# Fitting a nanobody to a UPF0346 protein

A surface that mixes charged and nonpolar groups poses a chemical problem: a binder must cover the nonpolar parts without stripping water from charges that it cannot compensate. The target here, UPF0346 protein HMPREF9708_01394 from Aerococcaceae, presents such a surface, with helices beside an acidic loop.

Target sequence: MGASFYEFILRYKDEEANDPMSRLANQISQDRTFPKQSQDFDQLSTYMEQNSDYSRMLTLFDDAWQTFQEIS

Starting nanobody sequence: QVQLVESGGGLVQAGGSLRLSCAASGFIDPSSLMAWFRRAPGKEREFVAAIILITGATFYTDSVKGRFTISRDHAKNTVSLQMNSLRPEDTAVYYCATLDPAYGGKYWGQGTRVTVSA

Computed backbone of the complex, before any changes:
């Protein structure tokens, strides 16, 4: 089993940085309902579309997902 | 271990342009984000622009969109920030940083000062 997107994105966590990737990682790390085991882009994208905590982060998620796939 | 060296700062009149460069020595993981931050006198450091090295995806804070362009040169391990239409509120020390998830570390340069006079 390869690393999940959740495991990948948490590597960018930095509560003192305010760049977009750190902000996304910080938000996901604080989200107790995030689908941590998901390997499915559509599932995660839909989850974020329906969750206001991710307002204005959908394009950023797309970029993070592409990065995850390129190194997976 | 990565070392970052910024250059290109200086004094410029409003409406002018400057190009900042950040040269990295050592290995940088392709998933890394290379970014510019700035700190104005009496303010906290703020994000300016970033690029993901492997994909080329770029990000900008709203106040610089359309005026600043971040770019990379894979062959020289260098990231640049082209700053056009400069305003006095852009006055700050500009820091280059790598946010390298493979090594779990953040590496910061020493900063380069940009002063925009009215």
């Amino acid at each position: 089993m390869g690393a999940s997107f959740y495991e990948f994105i948490l590597r960018y966590k930095d509560e003192e940085a305010n760049d977009p990737m750190s902000r996304l990682a910080n938000q996901i790390s604080q989200d107790r309902t995030f689908p941590k085991q998901s390997q499915d882009f559509d599932q995660l994208s839909t989850y974020m579309e329906q969750n206001s905590d991710y307002s204005r982060m959908l394009t950023l998620f797309d970029d993070a997902w592409q990065t995850f796939q390129e190194i997976s | 271990q990565v070392q970052l060296v910024e250059s290109g700062g200086g004094l410029v009149q409003a409406g002018g342009s400057l190009r900042l460069s950040c040269a990295a020595s050592g290995f940088i993981d392709p998933s890394s984000l290379m970014a510019w931050f700035r700190r104005a006198p009496g303010k906290e450091r703020e994000f300016v622009a970033a690029i993901i090295l492997i994909t080329g995806a770029t990000f900008y804070t709203d106040s610089v969109k359309g005026r600043f362009t971040i770019s990379r040169d894979h062959a020289k391990n260098t990231v640049s920030l082209q700053m056009n239409s400069l305003r006095p509120e852009d006055t700050a020390v500009y820091y280059c940083a790598t946010l390298d998830p493979a090594y779990g570390g953040k590496y910061w340069g020493q900063g380069t000062r940009v002063t925009v006079s009215a």

All structures and effects described here are predicted, and none rests on measurement. Numbering is sequential along each chain rather than following an antibody scheme. Every mutation is made in the binder, on the best design so far, called the template, which is replaced only when a trial improves on it.

## Trial 1

In terms of predicted binding, p.Pro30Arg is neither a gain nor a loss relative to the template. This CDR1 proline has no stable target contact, and arginine only grazes target Glu70. Opposite charges apparently offer little when they meet so loosely.

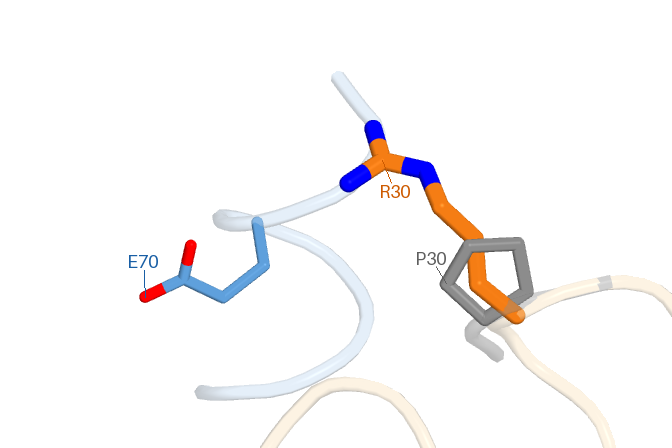
The p.Pro30Arg mutation near target Glu70, with the old side chain gray, the new one orange and target residues blue. In every panel, a dashed line is a polar contact in that particular model; only those that persist from model to model count as bonds in the text.

## Trial 2

With p.Tyr103Leu on the binder, predicted binding is flat against the template. Neither side chain at this CDR3 position engages the target consistently, which may explain why the aromatic ring is dispensable.

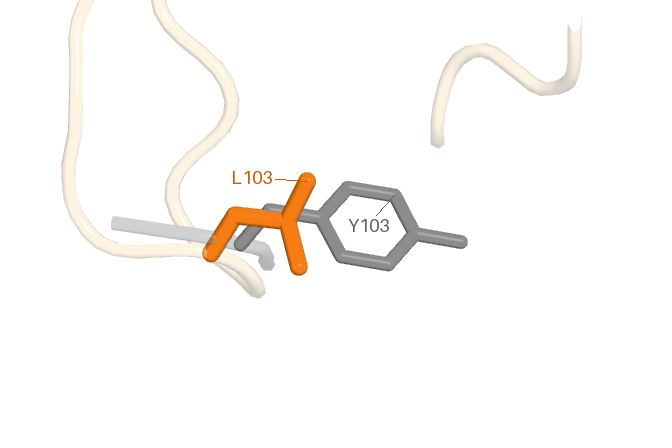
The p.Tyr103Leu mutation, with no target residue close enough to draw.

## Trial 3

The bottom line on p.Leu33Val is that modelled binding is unaffected. In CDR1, leucine lies against target Asp19 and Met21, whereas valine meets target Tyr12 and Met21. The shorter side chain seems to trade one contact for a comparable one while keeping its nonpolar partner, the methionine.

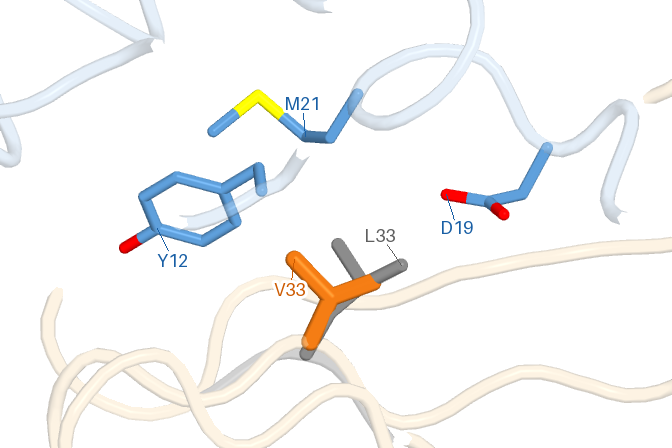
The p.Leu33Val mutation with target Tyr12, Asp19 and Met21.

## Trial 4

Against the template, p.Pro101Val is predicted to be equivalent. Both residues rest on target Arg11 and Tyr12 from CDR3, suggesting that a compact hydrocarbon suffices here, even without proline's backbone constraint.

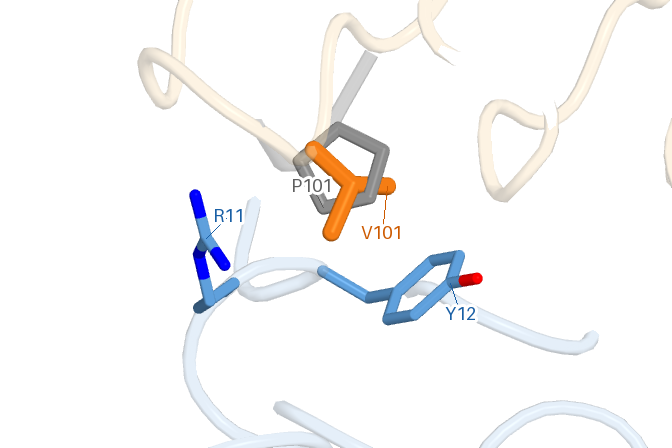
The p.Pro101Val mutation with target Arg11 and Tyr12.

## Trial 5

In terms of predicted binding, combining p.Ser31Arg, p.Ile54Thr and p.Phe59Met is a step backward. In the template, Ser31 of CDR1 makes a backbone hydrogen bond to target Tyr12 and touches target Ile71. In CDR2, Ile54 leans on target Glu70, and Phe59 covers target Pro20, Leu60 and Asp63. The mutant has no reliable modelled placement, so crowding at position 31 and lost nonpolar surface in CDR2 remain only possible causes.

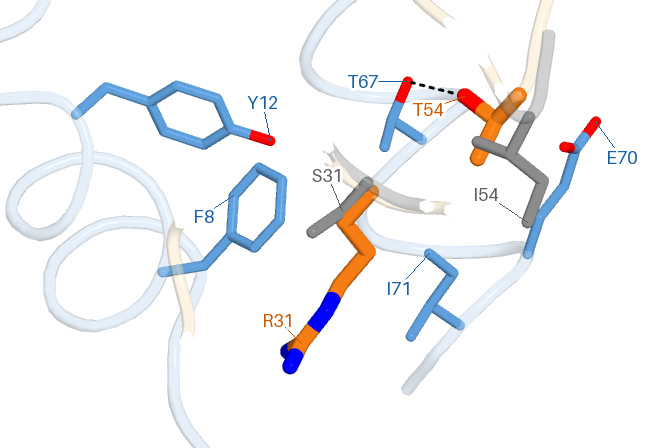
The p.Ser31Arg and p.Ile54Thr mutations near target Tyr12, Glu70 and Ile71.

## Trial 6

With p.Lys106Arg on the binder, predicted binding goes up. Lysine at this CDR3 position lies against target Asp14 and forms a salt bridge with it. Arginine pairs with both Asp14 and Asp19 of the target's acidic loop and hydrogen-bonds to target Ser22. The charge is unchanged, so the gain probably comes from the broad guanidinium group, which can serve several partners at once. Arg106 enters the template.

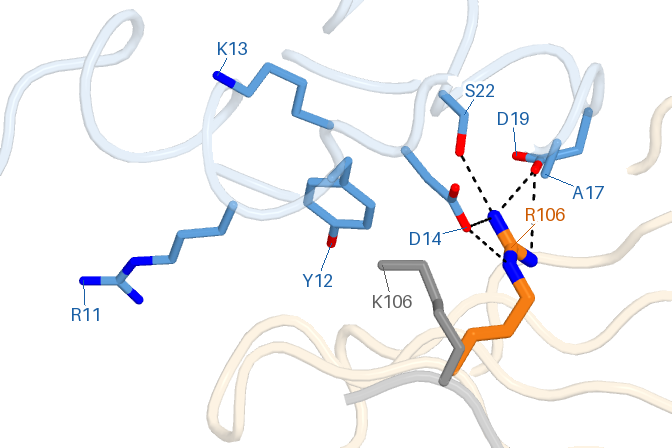
The p.Lys106Arg mutation near target Asp14, Asp19 and Ser22.

## Trial 7

The bottom line on p.Ile54Gln, p.Thr55Tyr and p.Pro101Trp together is much poorer predicted binding. Beforehand, Ile54 meets target Glu70, its CDR2 neighbor Thr55 meets target Gln66 and Thr67, and Pro101 meets target Arg11 and Tyr12. Large aromatic rings may not fit where small residues lie against helices, but no trustworthy complex emerges to test that idea.

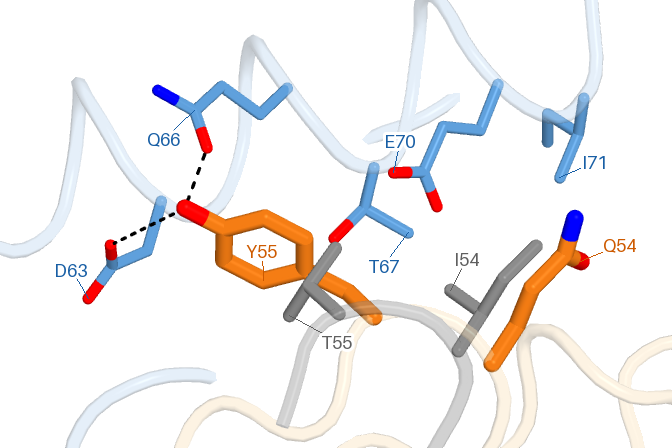
The p.Thr55Tyr and p.Ile54Gln mutations near target Gln66, Thr67 and Glu70.

## Trial 8

Against the template, the combination of p.Ala57Asn, p.Phe59Asn and p.Arg106Asn is predicted to be far weaker. It enlarges the CDR2 alanine beside target Asp63, removes the ring covering target Pro20 and Leu60, and takes away the charge facing the acidic loop. Asparagine is an unlikely substitute for either ring or charge, although the new contacts cannot be modelled with confidence.

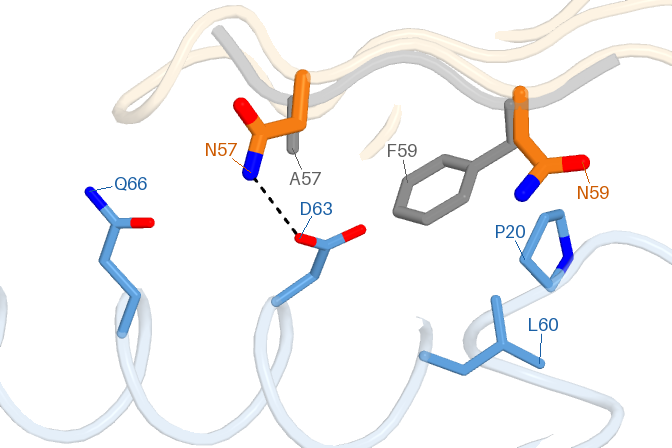
The p.Phe59Asn and p.Ala57Asn mutations near target Pro20, Leu60 and Asp63.

## Trial 9

In terms of predicted binding, combining p.Asp29Ser, p.Leu33Ala and p.Arg106Ser is a large step backward. Asp29 in CDR1 has no regular partner, but Leu33 touches target Asp19 and Met21, and Arg106 pairs with the loop aspartates. The mutant's position on the target is uncertain. Losing nonpolar contact and charge pairing together is a plausible explanation.

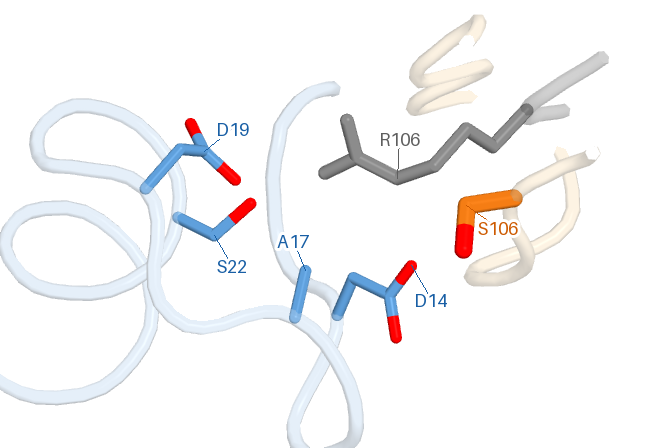
The p.Arg106Ser mutation from this combination, with target Asp14, Ala17, Asp19 and Ser22.

## Trial 10

With p.Arg106Ser alone on the binder, predicted binding goes down. Short, neutral serine keeps none of arginine's links to target Asp14, Asp19 and Ser22, and a backbone hydrogen bond from the binder's framework Phe47 to target Asn18 also disappears. The loss is smaller than in trial 9, implying that one or both of the other mutations there add to the damage.

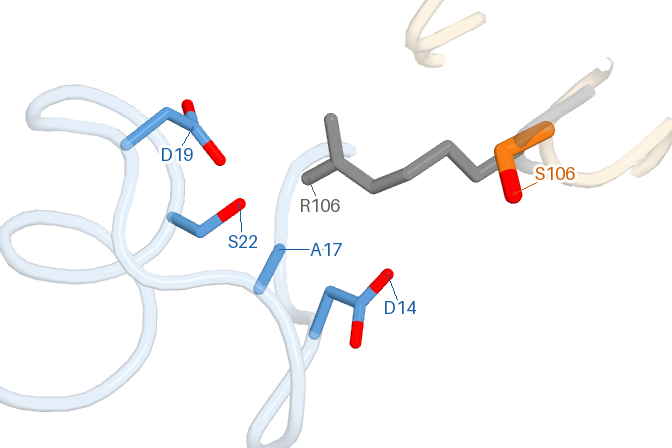
The p.Arg106Ser mutation with target Asp14, Ala17, Asp19 and Ser22.

## Trial 11

The bottom line on p.Ala57Ser is that computed binding is unaffected. Both residues sit against target Asp63. The added hydroxyl appears small enough to fit, but it finds no hydrogen bond to the target.

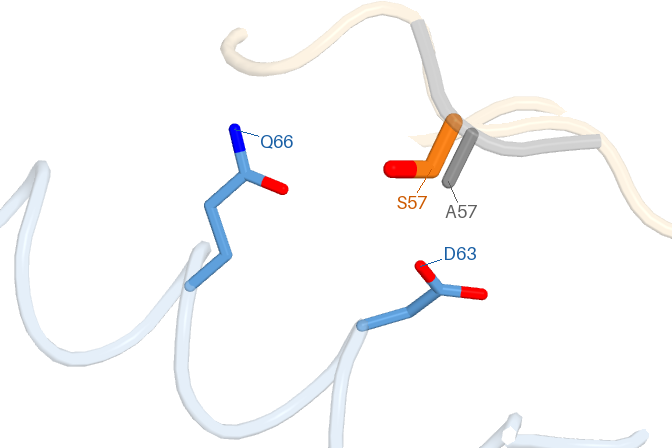
The p.Ala57Ser mutation with target Asp63 and Gln66.

## Trial 12

Against the template, the combination of p.Ser31Gly, p.Thr55Asn and p.Leu99Val is predicted to be weaker. Gly31 retains the backbone hydrogen bond to target Tyr12 but loses touch with target Ile71. Asn55 exchanges packing against target Gln66 and Thr67 for hydrogen bonds to target Thr67 and Glu70, also resting on the latter. In CDR3, Leu99 lies against target Tyr12, whereas valine only brushes that residue and target Ser22. The new hydrogen bonds seem not to repay the lost packing, though no single mutation can be blamed.

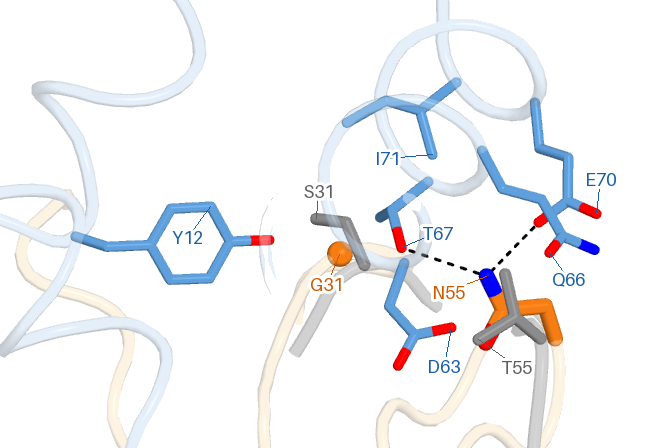
The p.Thr55Asn and p.Ser31Gly mutations near target Tyr12, Thr67, Glu70 and Ile71.

## Trial 13

In terms of predicted binding, combining p.Ser31Leu, p.Phe59Val and p.Pro101Trp is a large step backward. The small residues that meet target Tyr12 grow, while the ring spanning target Pro20, Leu60 and Asp63 gives way to a short branch. This could crowd one patch and underfill another, but there is no dependable structure to confirm it.

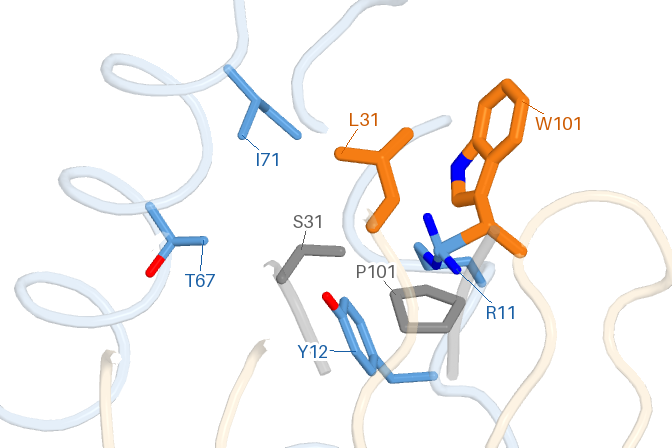
The p.Pro101Trp and p.Ser31Leu mutations near target Arg11, Tyr12 and Ile71.

## Trial 14

With p.Leu33Phe, p.Ala57Val and p.Arg106Leu on the binder, predicted binding falls steeply. Bulk is added where the template meets target Met21 and Asp63, and leucine cannot reproduce arginine's salt bridges to target Asp14 and Asp19. Trial 10 makes the loss of arginine a likely contributor, although this mutant settles into no convincing arrangement.

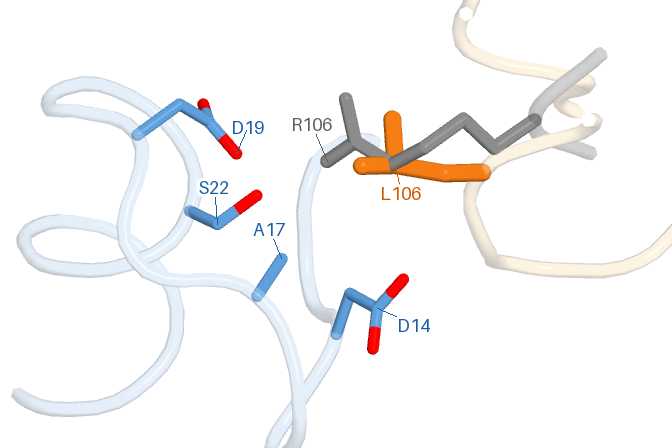
The p.Arg106Leu mutation with target Asp14, Ala17, Asp19 and Ser22.

## Trial 15

The bottom line on p.Leu99Phe is poorer predicted binding. Leucine's contact with target Tyr12 is lost, and phenylalanine finds no lasting replacement. Binder Arg106 gains packing against target Asp14, evidently too little to compensate. Since both residues at position 99 are hydrophobic, shape probably makes the difference.

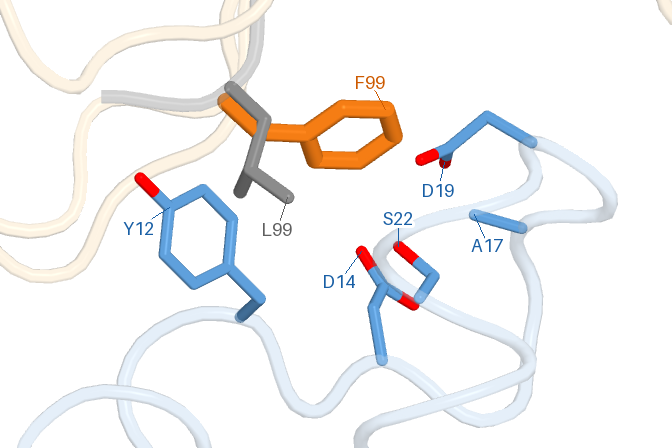
The p.Leu99Phe mutation near target Tyr12, Asp14 and Asp19.

## Trial 16

Against the template, p.Ser31Tyr is predicted to be weaker. Tyrosine preserves both the backbone hydrogen bond to target Tyr12 and the contact with target Ile71, so its own contacts do not explain the result. Elsewhere, binder Ile54 parts from target Glu70, suggesting that the larger residue disturbs the fit of CDR2.

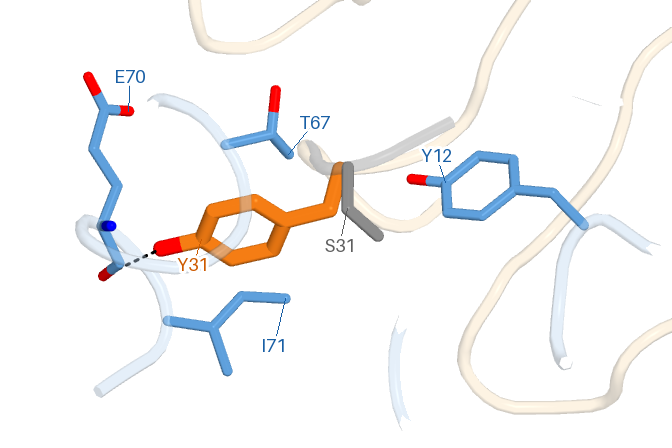
The p.Ser31Tyr mutation with target Tyr12, Thr67, Glu70 and Ile71.

## Trial 17

In terms of predicted binding, combining p.Asp100Gly, p.Ala102Gly and p.Tyr103Pro is a large improvement over the template. None of the original CDR3 residues at these positions holds a contact with the target. Now Gly100 grazes target Arg11 and Gly102 forms a backbone-to-backbone hydrogen bond with it, while Pro103 stays unengaged.

The effects spread across the binder: Ser31 gains a further hydrogen bond to target Tyr12, Leu99 settles against target Asp19, and Arg106 against target Asp14. In exchange, Leu33 leaves target Asp19 and Phe47 leaves target Asn18. Glycine's flexibility and proline's constraint may let the loop adopt a better-fitting shape, and removing a negative charge near an acidic target may also help. The contributions cannot be separated, and all three mutations enter the template.

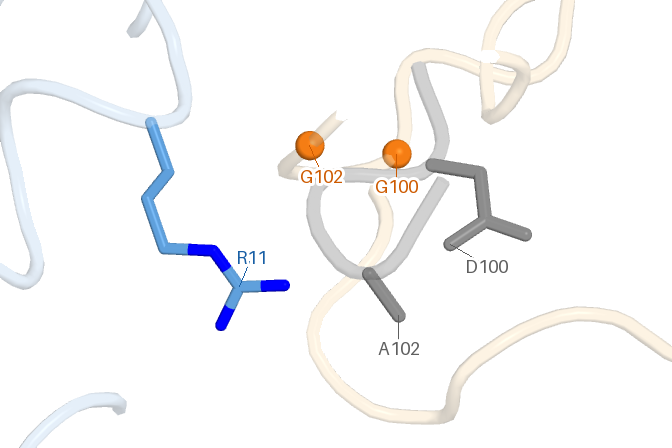
The p.Ala102Gly and p.Asp100Gly mutations near target Arg11, with the old binder laid onto the new pose.

## Trial 18

With p.Leu99Lys on the binder, predicted binding drops sharply. Lysine keeps leucine's contact with target Asp19 and adds a salt bridge to target Asp14, while binder Phe47 regains target Asn18. However, binder Gly102 loses its hydrogen bond to target Arg11, Arg106 its packing against target Asp14, and framework Phe37 its contact with target Ala17. Lysine may compete with Arg106 and distort CDR3, so that an attractive local interaction costs more than it returns.

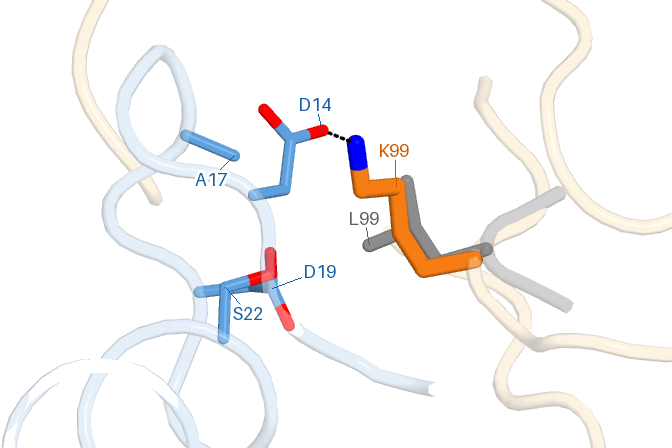
The p.Leu99Lys mutation with target Asp14, Ala17, Asp19 and Ser22.

## Trial 19

The bottom line on p.Arg106His is poorer predicted binding. In this template, arginine lies against target Asp14, forms a salt bridge with it, and hydrogen-bonds to target Ser22 and the backbone of target Tyr12. Histidine merely skims the aspartate. Binder Ser31 also loses its added hydrogen bond to target Tyr12, and Gly102 its bond to target Arg11. Shorter and mostly uncharged at neutral pH, histidine presumably cannot sustain this network.

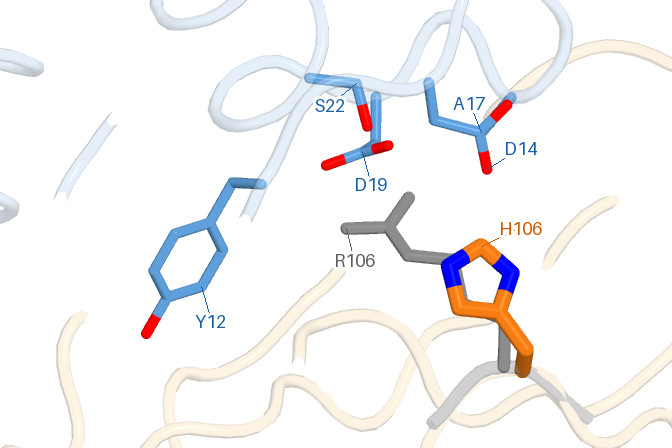
The p.Arg106His mutation near target Tyr12, Asp14 and Ser22.

## What this target wants from a binder

The best design is the template from trial 17, carrying p.Asp100Gly, p.Ala102Gly, p.Tyr103Pro and p.Lys106Arg. It is predicted to bind far better than the starting nanobody, and its interface is modelled with confidence.

Final sequence: QVQLVESGGGLVQAGGSLRLSCAASGFIDPSSLMAWFRRAPGKEREFVAAIILITGATFYTDSVKGRFTISRDHAKNTVSLQMNSLRPEDTAVYYCATLGPGPGGRYWGQGTRVTVSA

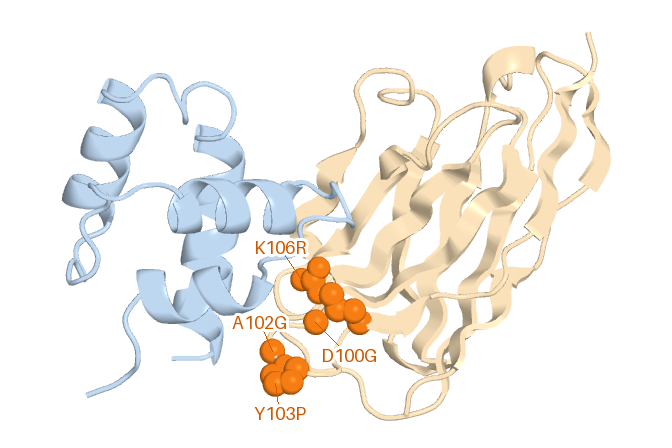
The whole final complex, with the target pale blue, the binder pale orange and side chains that differ from the start as orange spheres.

At the acidic loop, the predictions favor arginine at binder position 106, ahead of lysine, serine or histidine. They also favor the CDR3 combination of Gly100, Gly102 and Pro103, with which the binder's backbone bonds to that of target Arg11. Leucine is preferred at position 99, where phenylalanine and lysine each lower predicted binding.

Around target Tyr12 and Met21, the predictions favor modest side chains: serine at binder position 31, leucine or valine at 33, and proline or valine at 101. CDR2 supplies Ile52, Ile54, Thr55, a small residue at 57 and the ring of Phe59 against the target's helices, while framework Phe37, Arg45 and Phe47 meet the loop. These roles are less certain, because apart from position 57 the residues are either untested or changed only in combination.

The predictions argue against bulk at position 31, an extra positive charge at 99 and removal of Arg106. They also discourage replacing several contacting residues at once, which lowers predicted binding every time it is tried. What they favor is preserving the existing contacts while reshaping the part of CDR3 that has yet to engage the target.